# A nanobody's interface with a Pseudomonas zinc-finger protein

The target was a transcription factor zinc-finger domain-containing protein from Pseudomonas, possibly a single domain of it. Its binding site consisted mainly of two loops, flanked by strand and helix residues.

Target sequence: MACLICGATAIELLSAGHFVEMDCPECGYYGIPKELVDEISIREQKLHVERTRAYLAMRAENKQSPWITPVDINIHQLFVITPV

Starting nanobody (VHH): EVQLVESGGGLVQPGGSLRLSCAASGFTFSNYPMGWFRQAPGQEREFVALILDGTDYTDYEDSAKGRFTISRDNAKNTVYLQMNSLKPEDTGVYFCAALRRGLSRVDKYDYWGQGTQVTVSS

Co-folded model of the target and the binder:
């Protein structure tokens, strides 16, 4: 499966809840709520590679789980803004 | 030695309420997403509710939305499940779980409690 952050080939892991959990060789391990993944696809949004990786690195440094929620996207500006 | 100990189960009439507690020890509780699962006899363990570490983000299985509320108290190393408007279909053994994620990509291990019985019957 393709990494939701960078598009590289990644492994989707079994999740206990309504999450997509990924192990990407470039971005590391992370989880995203399925509803958010669906919204990203429907609205044709993209996660910013460098900013999302920096967010995940910050979580790891603080020994926190690497979840990406709508609140985190807003606070850390994780979406790419693509003007047309 | 990770321990998760559920309590608060019991017998209740349909429409009633119960509050489950899960006391945790042996790990840094505030760093773990916590969840509740349930299992009826002869059935697979089913996801009920999840609360993430460090945020107020929660997730519920569809039939629990609006009736159940998961919460946590990091000072007490405890996660709760408030169950309202209980139905016979909610009957089962309820398990607390800690979802070990993120600090090591090679060490993904979920810790489980022993469960507490919830019976909803008239």
């Amino acid at each position: 499966m393709a990494c939701l952050i960078c598009g590289a080939t990644a492994i989707e892991l079994l999740s206990a809840g309504h999450f997509v959990e990924m192990d990407c060789p470039e971005c590391g391990y992370y989880g995203i709520p399925k509803e958010l993944v669906d919204e990203i696809s429907i609205r044709e949004q993209k996660l910013h590679v460098e900013r999302t990786r920096a967010y995940l690195a910050m979580r790891a440094e603080n020994k926190q789980s690497p979840w990406i929620t709508p609140v985190d996207i807003n606070i850390h500006q994780l979406f790419v803004i693509t003007p047309v | 030695e990770v321990q998760l100990v559920e309590s608060g189960g019991g017998l209740v009439q349909p429409g009633g309420s119960l509050r489950l507690s899960c006391a945790a020890s042996g790990f840094t509780f505030s760093n773990y997403p916590m969840g509740w699962f349930r299992q009826a006899p002869g059935q697979e363990r089913e996801f009920v509710a999840l609360i993430l570490d460090g945020t107020d983000y929660t997730d519920y299985e569809d039939s629990a939305k609006g009736r159940f509320t998961i919460s946590r108290d990091n000072a007490k190393n405890t996660v709760y499940l408030q169950m309202n408007s209980l139905k016979p279909e909610d009957t089962g053994v309820y398990f607390c779980a800690a979802l070990r994620r993120g600090l090591s990509r090679v060490d993904k291990y979920d810790y489980w409690g022993q469960g507490t019985q919830v019976t909803v019957s008239s």

Every structure, and every gain, loss or tie described here, was computed rather than measured. Numbering runs sequentially along each chain, without an antibody scheme. Each variant was made by mutating the parent, the best binder up to that point.

## The target's Phe19 and Trp67 surface

The first variant combined Pro33Met in CDR1 with Leu99Asp in CDR3. The binder's proline had rested against target Ser65 and Trp67, while the leucine grazed target Ala16. This variant was predicted to bind less tightly than the parent and was set aside. It had no reliable bound structure to explain why.

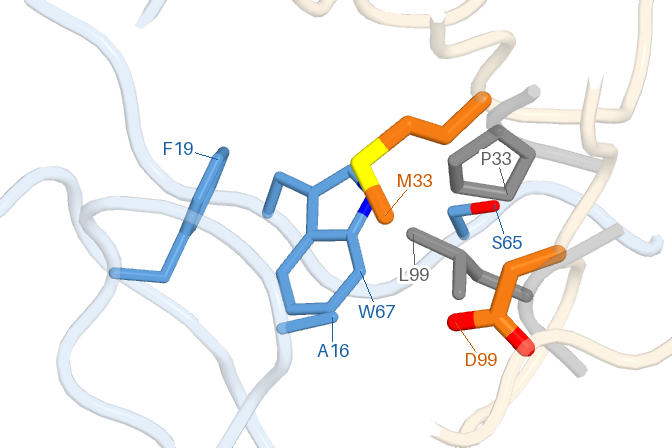
Pro33Met and Leu99Asp, with old side chains in gray, new ones in orange, and target Ala16, Phe19, Ser65 and Trp67 in blue. These views use one predicted model apiece and draw its polar contacts as dashes; some don't hold up in repeat predictions, and the text doesn't count them.

Next came Asn31Arg, Leu52Val, Tyr57Phe and Arg101Tyr. Binder Asn31 had hydrogen-bonded to target Lys63 and Ser65, and binder Arg101 made only glancing contacts. The leucine had packed against target Phe19 and Trp67, and the tyrosine against target Phe19, Pro33, Thr69 and Pro70. The predicted effect on binding, judged against the parent, was a reduction. The variant could not be placed with confidence; valine may have covered the aromatic rings less well, but no mutation was isolated.

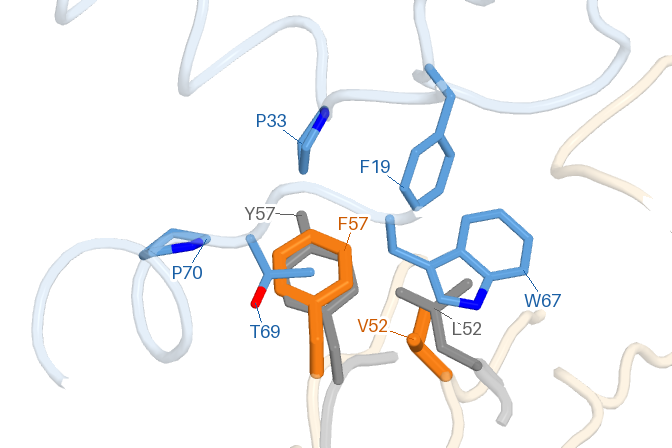
Tyr57Phe and Leu52Val beside target Phe19, Pro33, Trp67, Thr69 and Pro70.

Leu52Tyr alone replaced the leucine lying against target Phe19 and Trp67. In this variant, modelled binding was weaker than in the parent. No dependable pose emerged, and a plausible inference is that a large, rigid phenol suited this space less well than leucine.

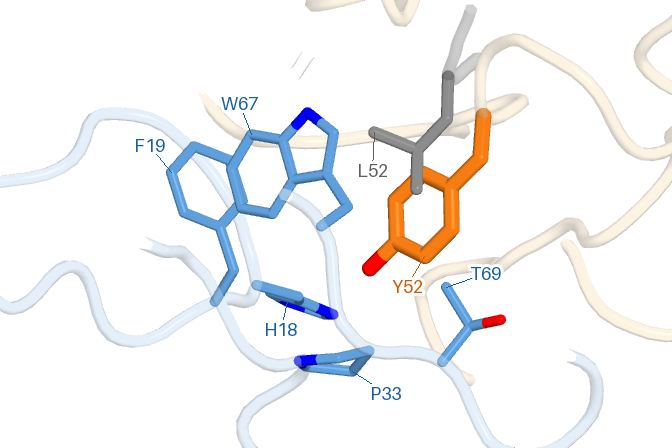
Leu52Tyr among target His18, Phe19, Pro33, Trp67 and Thr69.

Pro33Met was then paired with Leu103Tyr, changing the proline on target Ser65 and Trp67 and a leucine that brushed target Ala60, Lys63 and Gln64. The computed outcome for target engagement was a loss. Both mutations added bulk, but without a trustworthy structure neither could be blamed.

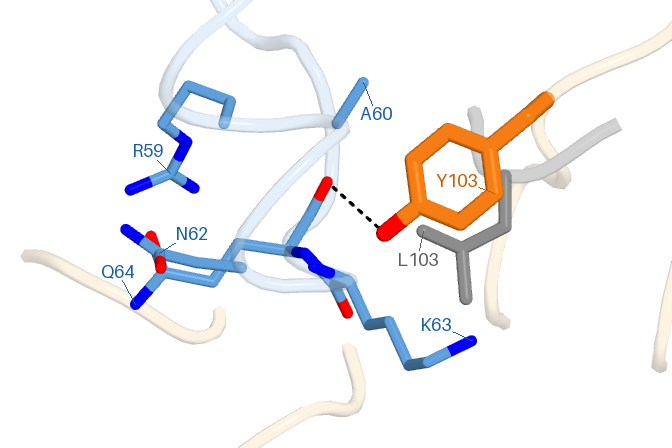
Leu103Tyr near target Arg59, Ala60, Asn62, Lys63 and Gln64.

## The polar contacts at target His18, Arg59 and Ser65

Leu50Ile and Asp59Tyr altered CDR2 residues that both touched target Phe19. The aspartate also hydrogen-bonded to the side chain and backbone of target His18. This variant's predicted binding was weaker than the parent's, and its placement was uncertain. Losing the carboxylate's hydrogen bonds was a likely cost, although the pair did not isolate it.

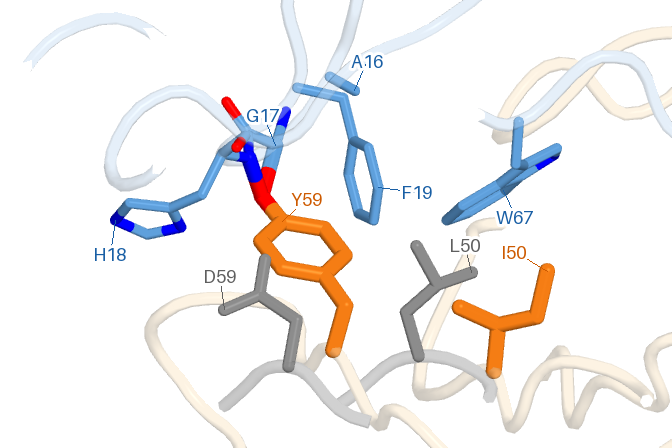
Asp59Tyr and Leu50Ile beside target Ala16, Gly17, His18, Phe19 and Trp67.

Another variant carried Asp53Tyr, Asp59Ser, Leu99Lys and Lys108Gln. Binder Asp53 had formed a salt bridge with target Arg59 and hydrogen bonds with target Ser65, while binder Asp59 held target His18. The leucine and lysine had skimmed target Ala16 and Leu14, respectively. The variant was expected to bind less tightly than the parent. No convincing complex was obtained, perhaps because both acidic anchors were removed together.

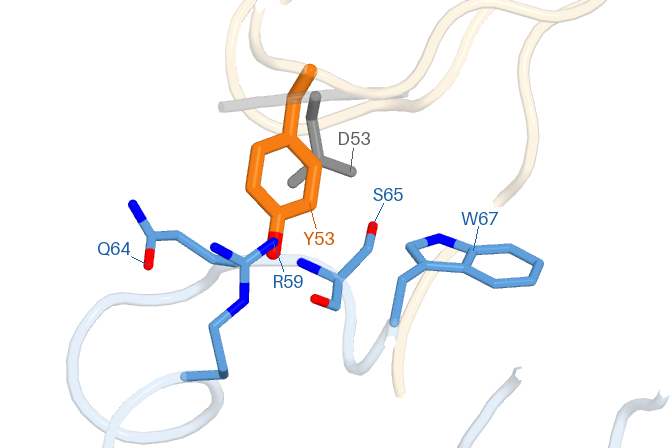
Asp53Tyr, laid onto the parent's pose, near target Arg59, Gln64, Ser65 and Trp67.

Arg101Trp and Arg105Glu replaced CDR3 arginines in light contact with the target, the first at Tyr29, Ser65 and Pro66, the second at Asp23 and Pro25. The predicted effect on binding was neutral, so the parent stayed. The tryptophan spread over target Tyr29 and Lys63 through Pro66, while the glutamate found no lasting partner. Either the extra packing added little, or the mutations offset each other.

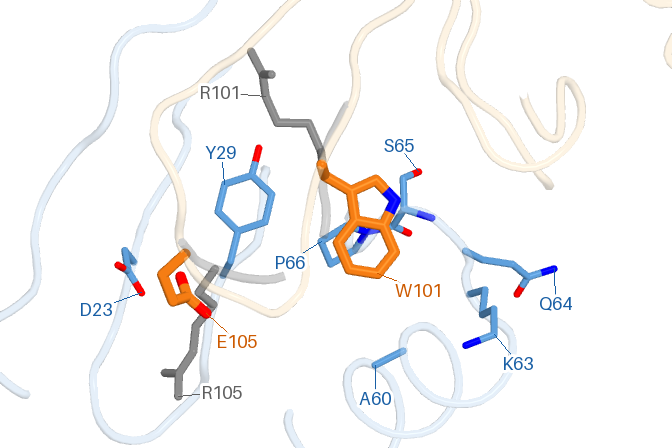
Arg101Trp and Arg105Glu with target Asp23, Tyr29, Ala60 and Lys63 through Pro66.

Asn31Asp, Asp53Glu, Arg101Thr and Lys108Leu followed. The asparagine had bonded to target Lys63 and Ser65, and the aspartate to target Arg59 and Ser65; the other two were peripheral. The modelled outcome for engagement was a loss, with no well-defined pose. Glutamate keeps aspartate's charge but reaches farther, which could have upset the hydrogen-bond geometry, though the other mutations may also have mattered.

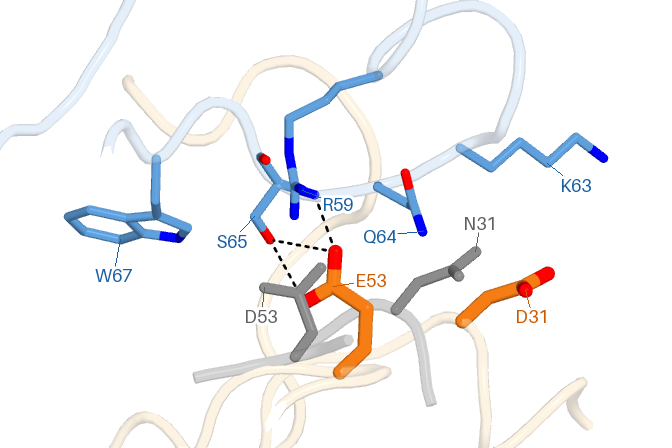
Asp53Glu and Asn31Asp near target Arg59, Lys63, Gln64, Ser65 and Trp67.

## CDR3 and the target surface facing it

Arg100Asn, Leu103Arg, Ser104Thr and Tyr109Trp all fell in CDR3. The leucine had grazed target Ala60, Lys63 and Gln64, and the others had no persistent contact. This variant's predicted binding was stronger than the parent's, and it became the new parent.

Binder Thr104 hydrogen-bonded to target Glu21 and packed against it and target Trp67. Binder Arg103 brushed target Tyr29, while the new asparagine and tryptophan had no steady partners. Elsewhere, binder Thr55 reached target Val71 and binder Asp62 bonded to target His18, although binder Pro33 and Phe37 lost their packing against target Trp67 and Ala16, respectively. Threonine, offering both a hydroxyl and a methyl group, plausibly contributed, but the gain belonged to the whole set.

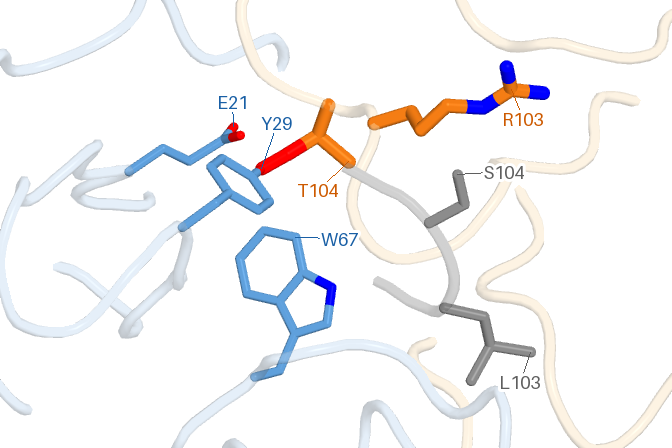
Ser104Thr and Leu103Arg, with the old binder laid onto the new pose, beside target Glu21, Tyr29 and Trp67.

Asp53His, Asp59Ser, Arg101Val and Thr104Asn were made on this parent. The aspartates had held target Arg59, Ser65 and His18, and the threonine target Glu21 and Trp67. The arginine had bonded to the backbone of target Ala60 and lain against target Lys63 and Gln64. The variant was predicted to bind far less tightly. It yielded no credible pose, probably because several polar attachments were disturbed at once.

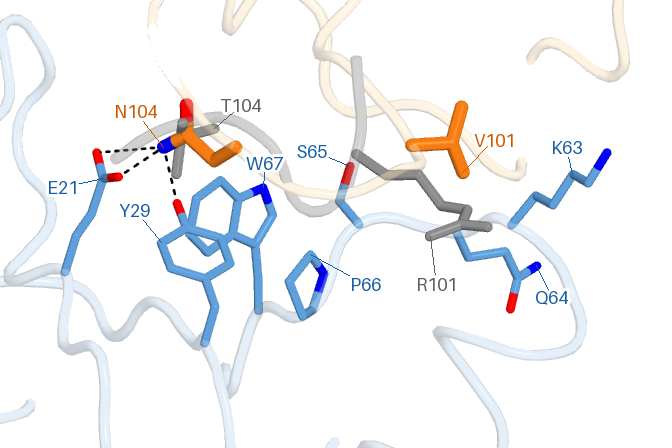
Arg101Val and Thr104Asn with target Glu21, Tyr29 and Lys63 through Trp67.

Pro33Met and Leu99Asp were then tried again. In this parent the proline packed only against target Ser65, and the leucine grazed target Trp67. The predicted effect on binding was a large improvement, and both were carried forward.

The methionine settled against target Trp67, and the aspartate lightly touched target Ser65. Binder Asn100 gained hydrogen bonds to the backbone of target Lys63 and, through its own backbone, to target Ser65. Binder Leu52 lost its packing against target Phe19, as did binder Arg101 against target Lys63 and Gln64. The same pair had fared worse in the starting design, so its value depended on the intervening CDR3 mutations, perhaps because they let that loop sit differently.

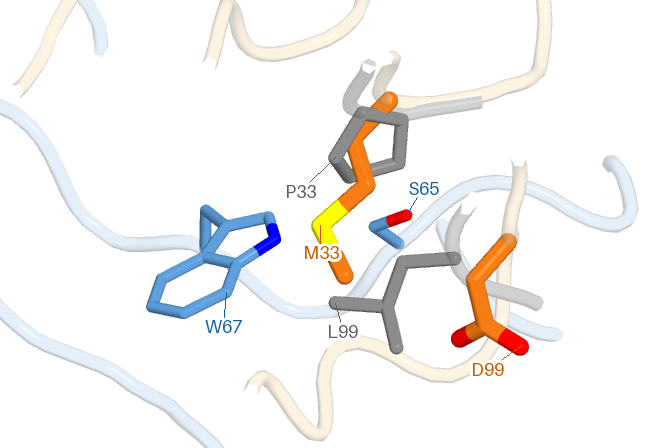
Pro33Met and Leu99Asp beside target Ser65 and Trp67.

The next variant combined Asn31Asp, Leu52Tyr, Asp59Ser and Arg105Phe. In that order, the old residues had bonded to target Gln64, packed against target Trp67, bonded to target His18 and rested on target Leu14. Computed binding was far weaker than in the parent, and no reliable pose was found. Leu52Tyr had been unfavorable alone in the starting design, and shortening the aspartate may have added to the cost.

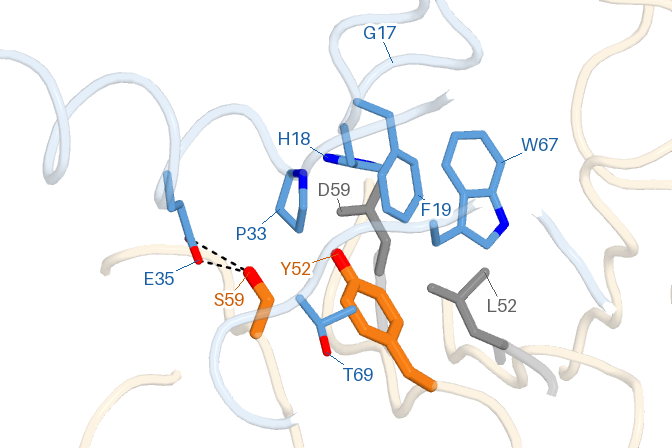
Leu52Tyr and Asp59Ser near target His18, Phe19, Pro33, Glu35 and Trp67.

Asn100Phe, Arg101His, Gly102Ile and Arg105Lys returned to CDR3. The asparagine had bonded to target Lys63 and Ser65, and binder Arg105 lay on target Leu14. Binder Arg101 and Gly102 had skimmed target Ser65 and Pro66, the glycine also target Glu21 and Trp67. The predicted outcome for engagement was a large loss. The complex could not be modelled confidently, but bulky replacements for asparagine and glycine may have distorted the loop.

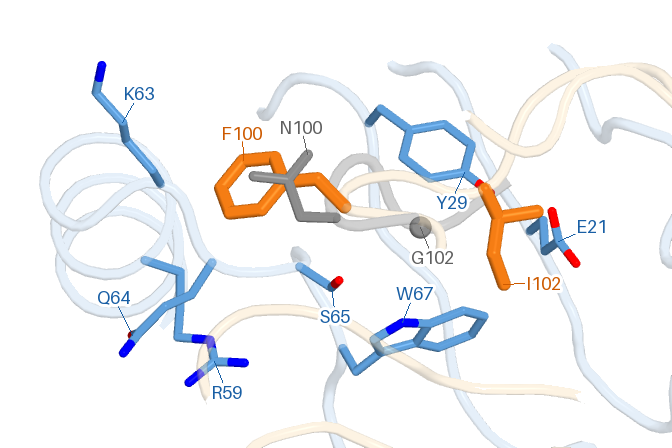
Gly102Ile and Asn100Phe, laid onto the parent's pose, near target Glu21, Tyr29, Lys63, Ser65 and Trp67.

## CDR2 and CDR3 along the target's two loops

Asp53Pro and Arg103Tyr replaced the aspartate bonded to target Arg59 and Ser65 and the arginine lying on target Tyr29. This variant's modelled binding was far weaker than the parent's. The tyrosine packed against target Leu13 and Tyr29, and binder Thr104 reached target Ala16, but the proline only grazed the aspartate's former partners. The added packing apparently could not repay the lost salt bridge and hydrogen bonds.

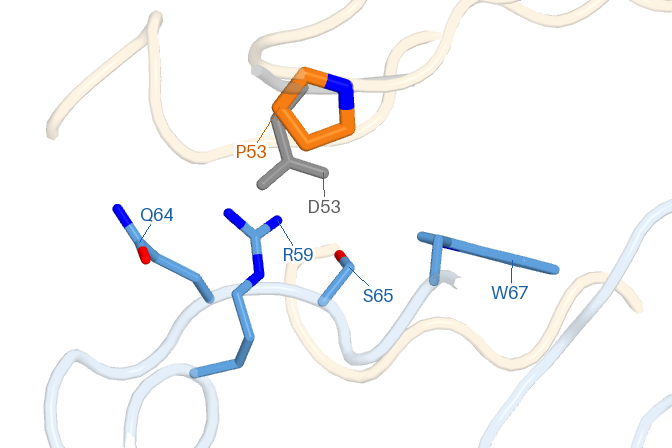
Asp53Pro beside target Arg59, Gln64, Ser65 and Trp67.

Asn100Lys and Arg103His changed the asparagine bonded to target Lys63 and Ser65 and, again, the arginine on target Tyr29. The variant was predicted to bind far less tightly than the parent. Histidine kept the tyrosine contact, but the new lysine merely leaned on target Lys63, and binder Asn31 lost its hold on target Gln64. The missing hydrogen bonds seemed the likeliest cause, possibly aggravated by neighboring positive charges.

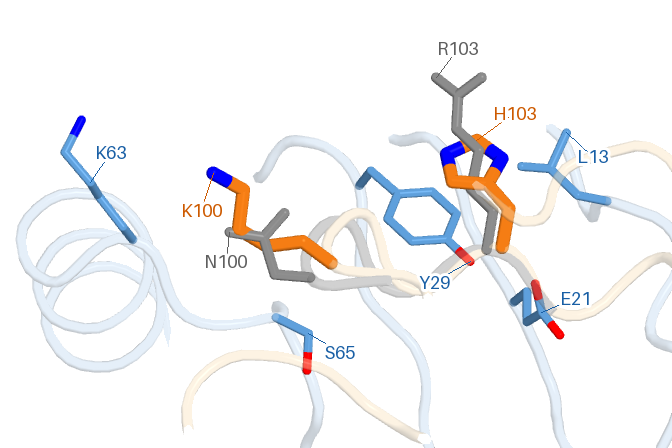
Asn100Lys and Arg103His with target Leu13, Glu21, Tyr29, Lys63 and Ser65.

Thr55Asp and Gly102Ala altered a threonine packed against target Val71 and the glycine skimming target Glu21 and Ser65 through Trp67. The computed effect on binding was a reduction. Yet the aspartate kept that packing and bonded to target Thr69, the alanine met target Tyr30, Pro66 and Trp67, and binder Thr104 gained contacts with target Gly17 and Phe19. The contacts did not explain the loss; loop strain or partial burial of a charge might.

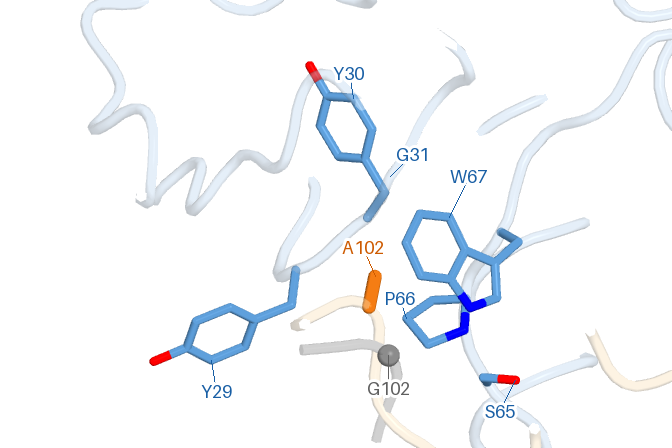
Gly102Ala among target Tyr29, Tyr30, Gly31, Ser65, Pro66 and Trp67.

Asp59Leu and Gly102His replaced the aspartate on target His18 and Phe19, along with that same glycine. In this variant, predicted binding was far weaker than in the parent. Leucine kept the packing but lost the hydrogen bonds, and the new histidine lay against target Ala60, Lys63 and Gln64. The pose shifted: among other changes, binder Lys65 gained a salt bridge to target Glu35, while binder Asn31 left target Gln64. The lost polar anchor, crowding in CDR3, or both could have been responsible.

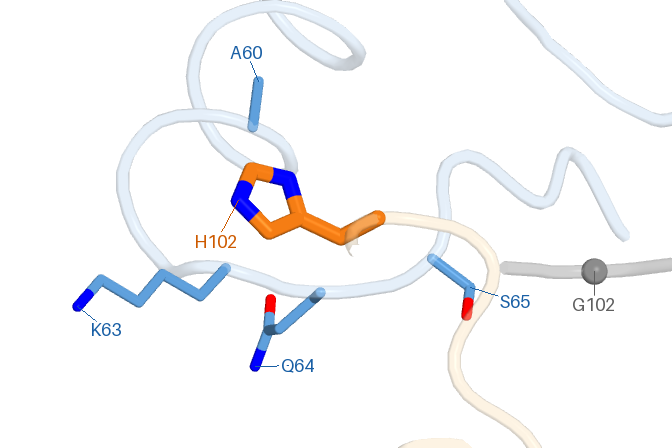
Gly102His, with the old binder laid onto the new pose, near target Ala60, Lys63, Gln64 and Ser65.

Leu50Ile alone changed the branching of a side chain resting on target Phe19. The predicted outcome for engagement was an improvement, and this variant became the parent. Isoleucine kept that contact, while binder Asp53 gained packing against target Ser65 and binder Thr55 a hydrogen bond to target Thr69. Branching nearer the backbone may have seated CDR2 better. This cast suspicion on Asp59Tyr in the earlier pairing, although the parent had differed.

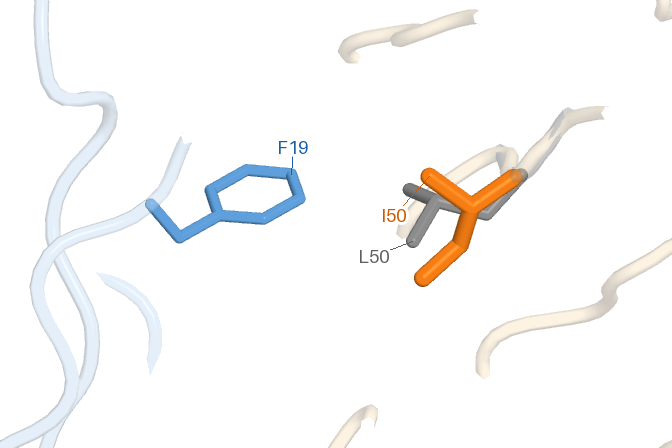
Leu50Ile beside target Phe19.

Ile50Leu and Arg103His reversed that mutation at target Phe19 and replaced the arginine on target Tyr29. This variant's computed binding was weaker than the parent's. Both new residues kept their partners, but the contacts just gained by binder Asp53 and Thr55 disappeared, and binder Tyr57 left target Pro70. That fitted an indirect benefit from isoleucine, though the histidine's share remained unknown.

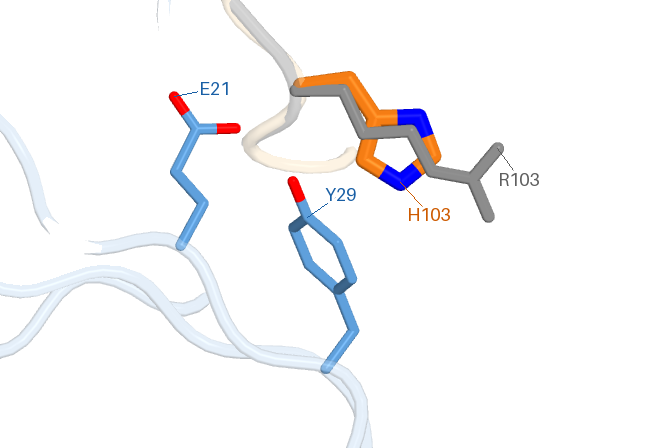
Arg103His beside target Glu21 and Tyr29.

## The whole interface

The best design was the Leu50Ile variant, which also carried Pro33Met, Leu99Asp, Arg100Asn, Leu103Arg, Ser104Thr and Tyr109Trp. It was predicted to bind far better than the starting nanobody, with a confidently modelled interface.

Final sequence: EVQLVESGGGLVQPGGSLRLSCAASGFTFSNYMMGWFRQAPGQEREFVAIILDGTDYTDYEDSAKGRFTISRDNAKNTVYLQMNSLKPEDTGVYFCAADNRGRTRVDKWDYWGQGTQVTVSS

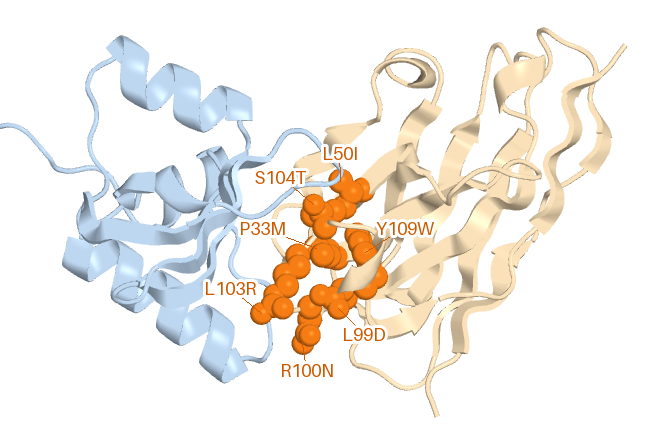
The final complex, with the target in pale blue, the binder in pale orange, and side chains that differ from the start as orange spheres.

The predictions favored a hydrophobic center over target Phe19 and Trp67, supplied by binder Met33, Ile50, Leu52 and Tyr57. Only the isoleucine's benefit was isolated; the methionine was favored together with binder Asp99, and only after CDR3 had changed.

Around that center, they favored short polar side chains on the binder: Asp53 for target Arg59 and Ser65, Asp59 for target His18, Asn100 for target Lys63 and Ser65, and Thr104 for target Glu21. The binder's Gly102 and its Arg103, lying on target Tyr29, were also best retained, though their replacements were tested only alongside other mutations.

The predictions argued against tyrosine at binder position 52, against combinations that enlarged binder position 102, and above all against trading the polar anchors for extra packing. More contacts alone did not ensure better predicted binding to this target.